The target was acetoacetyl-CoA synthetase from Actinomycetes, possibly just one domain of it.

Target sequence: MEELKEIAEALVVGIEQDGGHYWMPLFVTTTDGTDVDDVLREKIRNAIRHGASPRHVPDEIIQAPGIPHTRTGKKLEVPVKRLLRGDAPDTVVDPGSVDRPELIDWYARIGAAHRTRRGIALGSAPSRSATRHDERALQ

Starting antibody Fv, numbered sequentially along each chain: VH: EVQLLESGGGLVQPGGSLRLSCAASGFTFSFSLTSWVRQAPGKGLEWVSAINSNGSSTYYADSVKGRFTISRDNSKNTLYLQMNSLRAEDTAVYYCAKSTYSSSYWGQGTLVTVSS VL: DIQMTQSPSSLSASVGDRVTITCRASQSVLLLLNWYQQKPGKAPKLLIYAAFALASGVPSRFSGSGSGTDFTLTISSLQPEDFATYYCQQDLNFSSITFGQGTKVEIK

Predicted structure:
């Protein structure tokens, strides 16, 4: 994890998707309300590229409202990975064990958006399954 | 069964103050980010403020910064908005709202009228 | 702040018409784009989240599309209960939640 003065906290996860696709987002929080713009993203990429290797450069750099931790202060890497993969939030983590449980839904939404984007690229439409349930209720 | 019930709206003069309340039930309030959204008569929706689950982070639209204070009391399942230095442009229906990743819940709204 | 611009501001349509409403963000919102429906005197109702996904109980005639900065809500065959005002909304982060100015869909 690279330390830059603009970055308060960071979490990288690697997500294996159906079809062998791999997605490696880096989530960052900033000091004192600094926005993550394209200049800062490139600064982060260069720090990782030169401090580790080009293959460690994340696929996306996403400004997050926070990085969730256990009550004892450990980053919740595995729960975030599961939320991004699409596991139901109530099966992933007990909200009572999370320092900021409101973050659970945010990471679930990021995961939903990524799966929808990837599903469109692969020719599938995730909204179709929700529609089928509603149409059955009308019969 | 999620319910959000706003109260505390009314008529107030410019420069005055009001405190809005939102009573929450049907979900674990202490796990949720909650927010205020307003709508001036005949106008669109405007986000006002949000507060995280334990109150450690608060967020404000530029139009209300320094005048409005959001707070919560998790022991009473209640969200608050303290509105000071009210202006005519603050006249609106104020909604209390909560979202999950896939759902959105809103109260019925409470009307604040700022008029001399 | 991320500004959301809807087009058109209003439209008139007949039952059975196909209706499209567009929303443009001033910067990328990572598909964290929602669509709301609001009828007079009522609170808004979520229709679409994550740009594409229907909220529970929303009829299949509603659909969302788009990416990056340009998003569209489509009603494939307008019904009498669909005459309402529609808002796009981004919620990329907690510090800047913004709505489009709204699109009023009126009976012709």
């Amino acid at each position: 994890m690279e330390e830059l003065k603009e970055i308060a906290e960071a979490l990288v996860v690697g997500i294996e998707q159906d079809g062998g696709h791999y997605w490696m987002p880096l989530f960052v929080t900033t000091t004192d309300g600094t926005d993550v713009d394209d200049v800062l993203r490139e600064k982060i990429r260069n720090a990782i590229r030169h401090g580790a290797s080009p293959r460690h450069v994340p696929d996306e750099i996403i400004q997050a409202p926070g990085i969730p931790h256990t009550r004892t202060g450990k980053k919740l890497e595995v729960p975030v990975k599961r939320l991004l993969r699409g596991d139901a939030p109530d099966t992933v983590v007990d909200p009572g064990s999370v320092d900021r449980p409101e973050l659970i839904d945010w990471y679930a939404r990021i995961g939903a958006a990524h799966r929808t984007r990837r599903g469109i690229a692969l020719g599938s439409a995730p909204s179709r399954s929700a529609t089928r349930h509603d149409e059955r209720a009308l019969q | 069964e999620v319910q959000l019930l706003e109260s505390g709206g009314g008529l107030v003069q410019p420069g005055g103050s009001l405190r809005l309340s939102c009573a929450a039930s049907g979900f674990t309030f202490s796990f949720s980010l909650t927010s205020w959204v307003r709508q001036a008569p005949g106008k669109g929706l405007e986000w006002v403020s949000a507060i995280n689950s334990n109150g450690s982070s608060t967020y404000y639209a530029d139009s209300v910064k320094g005048r409005f204070t959001i707070s919560r009391d998790n022991s009473k399942n209640t969200l608050y908005l303290q509105m000071n230095s009210l202006r005519a442009e603050d006249t609106a229906v104020y909604y209390c709202a909560k979202s999950t990743y896939s759902s959105s819940y809103w109260g019925q709204g409470t009307l604040v009228t700022v008029s001399s | 702040d991320i500004q959301m611009t809807q087009s058109p501001s209003s439209l008139s349509a007949s039952v059975g018409d196909r209706v499209t409403i567009t929303c443009r963000a001033s910067q990328s919102v990572l598909l964290l784009l929602n669509w709301y429906q609001q009828k007079p005197g009522k609170a808004p109702k979520l229709l679409i989240y994550a740009a594409f996904a229907l909220a529970s109980g929303v009829p299949s005639r509603f659909s969302g599309s788009g990416s990056g900065t340009d998003f569209t809500l489509t009603i494939s065959s307008l019904q009498p209960e669909d005459f309402a005002t529609y808002y796009c909304q981004q919620d990329l982060n907690f510090s800047s939640i913004t709505f489009g100015q709204g699109t009023k869909v009126e009976i012709k």

All structures and binding outcomes here were computed predictions, with no measurements behind them.

## Variant 1: light-chain 54

Light-chain Leu54Tyr, compared with the starting design, was predicted to preserve affinity. Neither side chain kept steady contact with the target, so the start remained the incumbent, our best design so far.

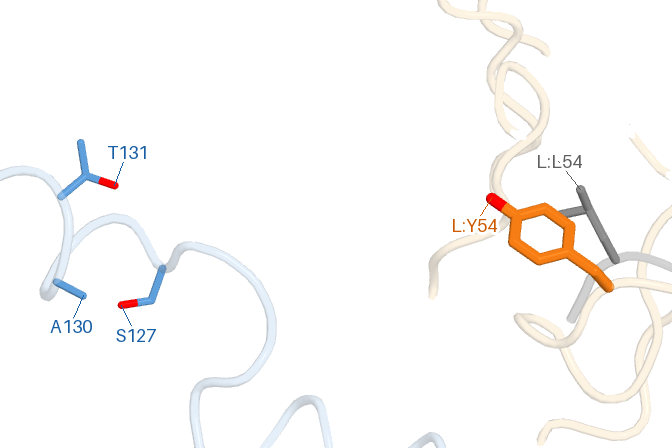
Light-chain Leu54Tyr, old side chain gray and new orange, with target Ser127, Ala130 and Thr131 in blue. The close-ups each come from a single predicted structure, whose polar contacts are dashed; the discussion ignores those that don't recur across predictions.

## Variant 2: tryptophans and a leucine

Against the incumbent, heavy-chain Asn52Trp with light-chain Leu32Trp, Leu92Trp and Phe94Leu lost on predicted binding. The pose changed. Trp52 and Trp32 reached more of the target, but position 52 lost its hydrogen bond to target Glu102, and 92 its backbone bond to target Trp106. Leu94 left the patch that phenylalanine had covered: target Pro65, Glu102, Leu103 and Trp106.

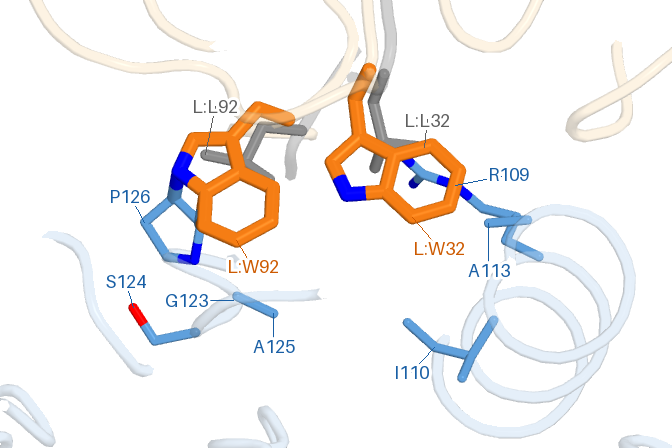
Light-chain Leu32Trp and Leu92Trp with target Arg109, Ile110 and Ala113, the old binder overlaid on the new pose.

## Variant 3: heavy-chain 57, light-chain 92

Heavy-chain Ser57Asn with light-chain Leu92Val was expected to strengthen the complex, and became the incumbent. Asn57 only grazed the target, and Val92 kept the backbone bond to target Trp106. The gain may have come from a shifted pose, which brought heavy-chain Phe31 against target Pro89, Asp90 and Val93.

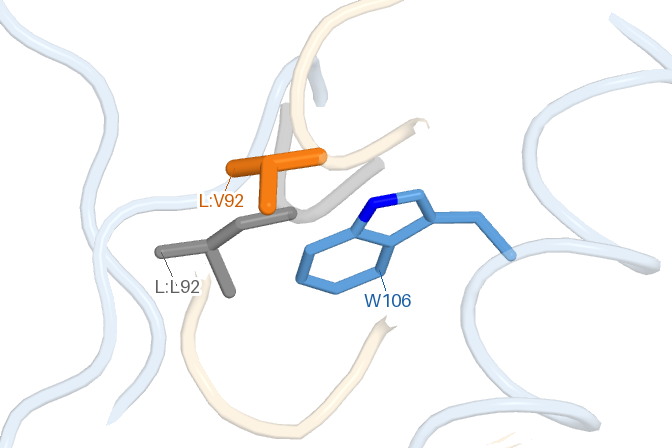
Light-chain Leu92Val with target Trp106.

## Variant 4: three heavy-chain sites and light-chain 30

The modeled complex suggested that heavy-chain Ser30Ala, Ser32Arg and Tyr59Asp, with light-chain Leu30Phe, loosened binding. Phe30 extended its packing to target Glu60 and Arg117, but Arg32 found no steady partner, and Asp59 lost tyrosine's hydrogen bonds to target Arg100 and Glu102. A short, acidic side chain plausibly suited that glutamate's neighborhood poorly.

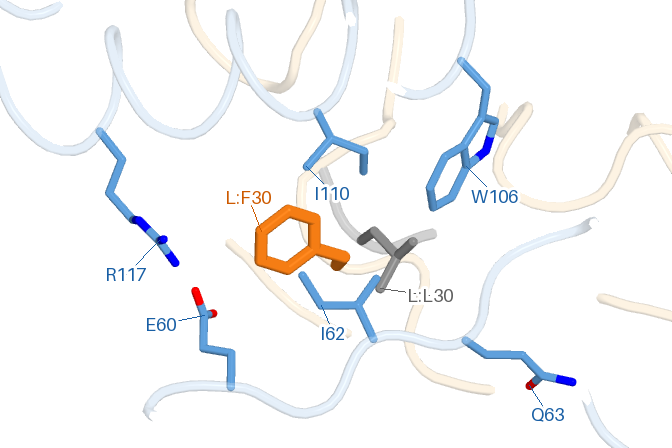
Light-chain Leu30Phe with target Glu60, Ile62, Ile110 and Arg117.

## Variant 5: heavy-chain 57, light-chain 91

Relative to the incumbent, heavy-chain Asn57Ser with light-chain Asp91Glu was computed to bind about the same, and neither was kept. Ser57 hydrogen-bonded to target Glu102, while Glu91 preserved the salt bridge to target Arg109. Either acid apparently could reach that arginine.

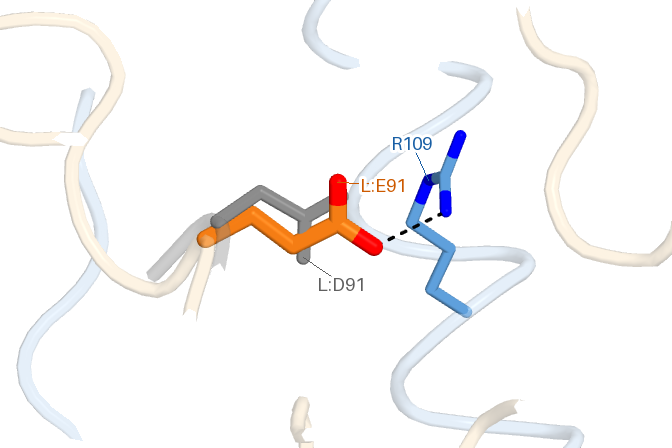
Light-chain Asp91Glu with target Arg109.

## Variant 6: light-chain 53

With light-chain Ala53Asn, the binder ended up with better predicted binding, and the replacement was carried forward. Alanine had made no steady contact, whereas asparagine's amide hydrogen-bonded to Thr116 on a target helix. Since nothing else was replaced, that bond was the likeliest explanation.

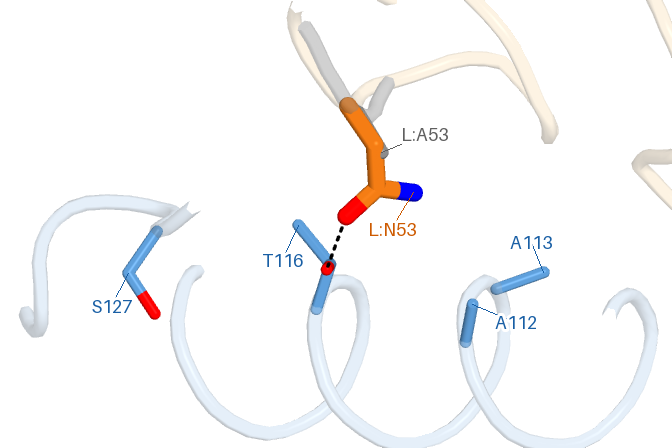
Light-chain Ala53Asn with target Ala112, Ala113 and Thr116.

## Variant 7: heavy-chain 100, light-chain 32

Heavy-chain Thr100Tyr with light-chain Leu32Ala was predicted to reduce affinity sharply. Tyr100, like threonine, merely brushed the target. Ala32 gave up leucine's packing against target Trp106, Arg109 and Ile110, and heavy-chain Tyr101 lost contacts too. Removing that hydrophobic support may have been costly, though neither replacement was tested alone.

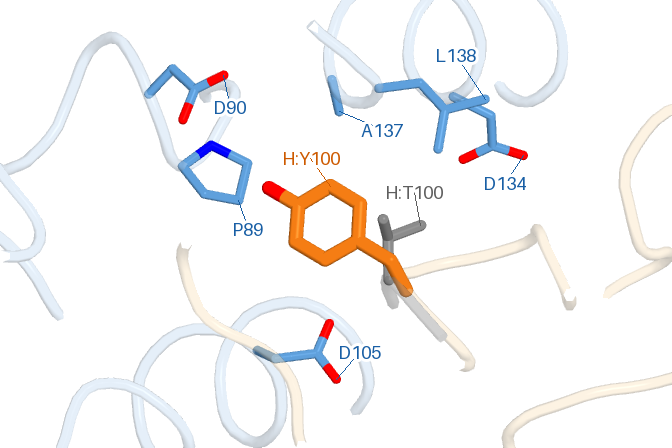
Heavy-chain Thr100Tyr with target Pro89, Asp90 and Asp105.

## Variant 8: light-chain 92 and 94

Light-chain Val92Leu with Phe94Tyr lost to the incumbent on computed binding. Leu92 retained the backbone bond, but the more polar Tyr94 held target Pro65 and Trp106 while losing Glu102 and Leu103. The pose also shifted, undoing the contacts that heavy-chain Phe31 had gained in variant 3.

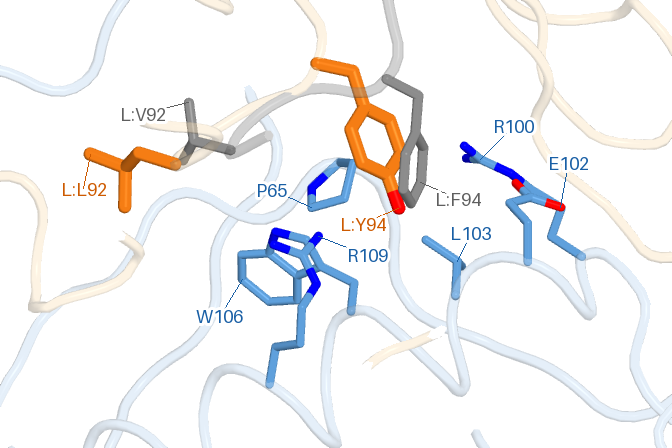
Light-chain Phe94Tyr and Val92Leu with target Pro65, Glu102, Leu103 and Trp106.

## Variant 9: three heavy-chain sites and light-chain 94

Heavy-chain Thr28Asp, Phe29Ser and Asn52Ala, with light-chain Phe94Lys, were expected to weaken the complex greatly. Positions 28 and 29 had scarcely met the target, so the others were likelier causes. Ala52 could not form asparagine's hydrogen bond to target Glu102. Lys94 kept only Trp106 of its target patch and put a positive charge near target Arg109.

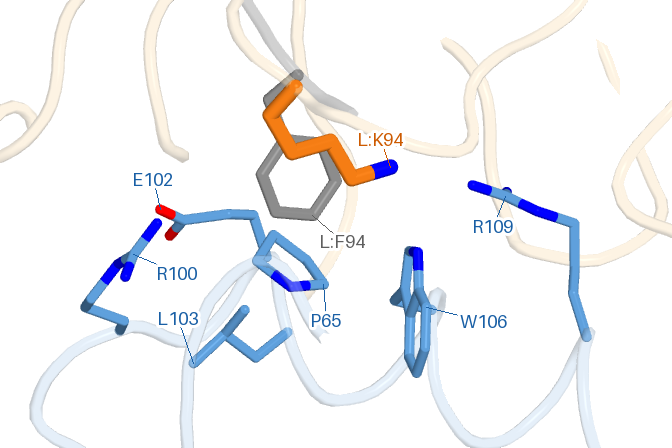
Light-chain Phe94Lys with target Pro65, Leu103, Trp106 and Arg109.

## Variant 10: light-chain 56

The model suggested that light-chain Ser56His left binding essentially unchanged. Serine had no steady partner, and histidine only skimmed target Ala130. The incumbent stayed.

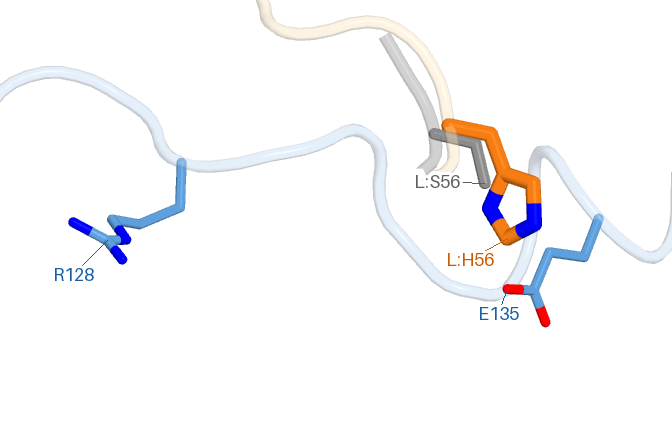
Light-chain Ser56His with target Arg128 and Glu135.

## Variant 11: two sites on each chain

Relative to the incumbent, heavy-chain Phe29Ser and Thr100Phe with light-chain Leu30Ala and Leu31Trp were predicted to bind better, and all were carried forward. Trp31 kept leucine's contacts with target Ala113 and Arg117, and its broad ring added Trp23, Glu60 and Ile110. Beside it, Ala30 gave up packing, perhaps making room.

Ser29 stayed clear of the target, while Phe100 settled against target Pro89 and Asp105. In the shifted pose, heavy-chain Phe31 gained a backbone bond to that aspartate. The new aromatic packing plausibly helped, but no replacement could be credited alone.

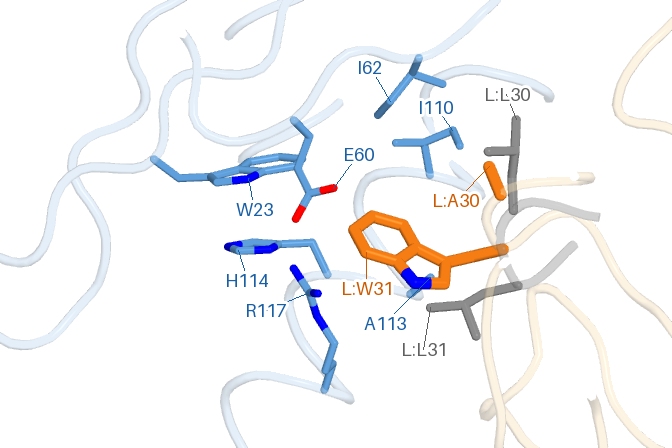
Light-chain Leu31Trp and Leu30Ala with target Trp23, Glu60, Ile62, Ile110, Ala113 and Arg117.

## Variant 12: the first heavy-chain and second light-chain loops

With heavy-chain Phe31Tyr and Ser32Asn plus light-chain Ala50Thr and Leu54Val, the modeled binder ended up binding far worse. Tyr31 traded packing on target Asp90 and Val93 for a hydrogen bond to the Val93 backbone. Asn32 and Thr50 kept their predecessors' partners, and Val54 had none. Elsewhere, heavy-chain Phe100 lost target Pro89, and heavy-chain Tyr101 its backbone bond to target Asp105. These modest changes did not fully explain so large a drop.

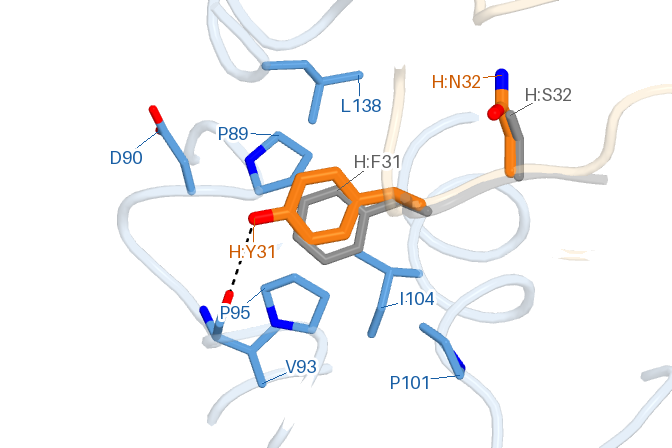
Heavy-chain Phe31Tyr and Ser32Asn with target Pro89, Asp90, Val93, Pro95 and Ile104.

## Variant 13: light-chain 54

Light-chain Leu54Pro was predicted to preserve the incumbent's affinity, and was not adopted. Like leucine and tyrosine, proline made no steady target contact, which probably explained this position's tolerance.

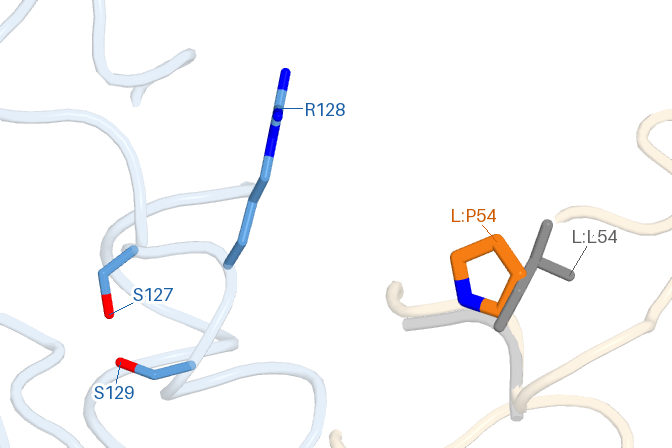
Light-chain Leu54Pro with target Ser127, Arg128 and Ser129.

## Variant 14: two tyrosines, a leucine and an aspartate

Against the incumbent, heavy-chain Tyr59Ser and Tyr101Leu with light-chain Leu32Tyr and Asp91Arg lost heavily on predicted binding. No reliable pose emerged, so only the old contacts offered clues. Tyr59 had hydrogen-bonded to target Arg100 and Glu102. Tyr101 had lain against target Ala108 and Ala112 and bonded to Asp105 and Arg115. Leu32 had supplied hydrophobic packing, and Asp91 the salt bridge to target Arg109, which another arginine would tend to repel.

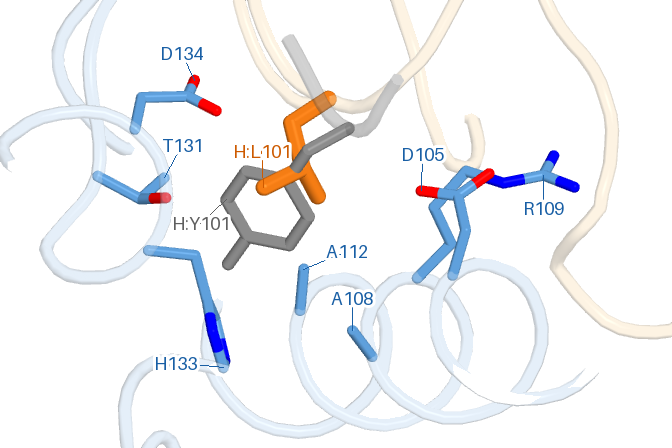
Heavy-chain Tyr101Leu with target Asp105, Ala108, Arg109 and Ala112, the variant overlaid on the earlier pose.

## Variant 15: light-chain 34

Light-chain Asn34Lys was expected to leave the complex about as stable, and was not kept. Asparagine had grazed target Arg109, whereas lysine packed against it and brought a like charge close. Packing and repulsion may have cancelled.

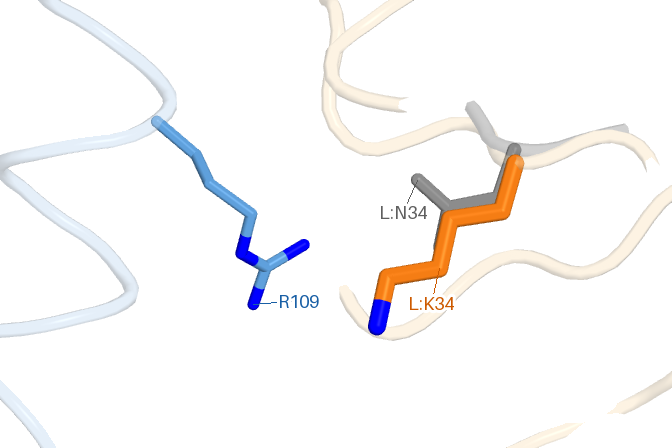
Light-chain Asn34Lys with target Arg109.

## What the predictions favored

The best design was variant 11, with a confidently modeled interface and far better predicted binding than the start. It carried heavy-chain Phe29Ser, Ser57Asn and Thr100Phe, and light-chain Leu30Ala, Leu31Trp, Ala53Asn and Leu92Val.

Final sequence: VH: EVQLLESGGGLVQPGGSLRLSCAASGFTSSFSLTSWVRQAPGKGLEWVSAINSNGSNTYYADSVKGRFTISRDNSKNTLYLQMNSLRAEDTAVYYCAKSFYSSSYWGQGTLVTVSS VL: DIQMTQSPSSLSASVGDRVTITCRASQSVAWLLNWYQQKPGKAPKLLIYAAFNLASGVPSRFSGSGSGTDFTLTISSLQPEDFATYYCQQDVNFSSITFGQGTKVEIK

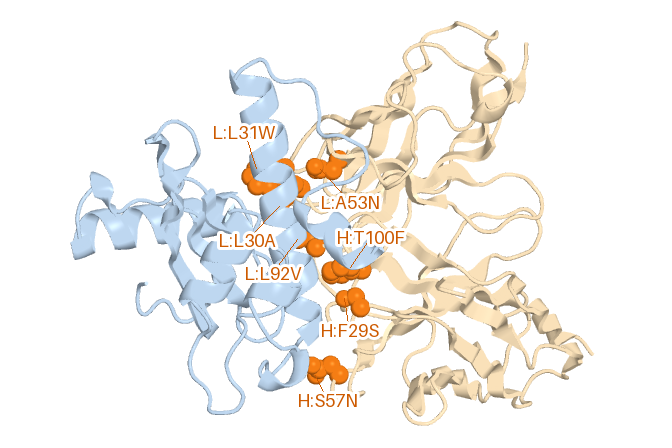
The final complex, target pale blue and binder pale orange, with side chains that differ from the start as orange spheres.

The predictions favored hydrophobic packing on and around the target's helical stretch from Pro101 to Arg117. In the heavy chain, that meant Phe31 and Phe100 near target Pro89, and Tyr101 along the helix. In the light chain, it meant a broad aromatic at 31, leucine at 32, and phenylalanine at 94 against target Leu103 and Trp106.

They also favored well-placed polar partners: heavy-chain Asn52 and Tyr59 for target Glu102, an acid at light-chain 91 for target Arg109, and light-chain Asn53 for target Thr116, the only gain traced to a single replacement.

The changes to avoid, judging only from combined replacements, were removing those polar partners, reversing the charge at light-chain 91, replacing light-chain Leu32 or Phe94, and adding a hydroxyl to heavy-chain Phe31. Replacements at light-chain 34, 54 and 56 offered no predicted gain.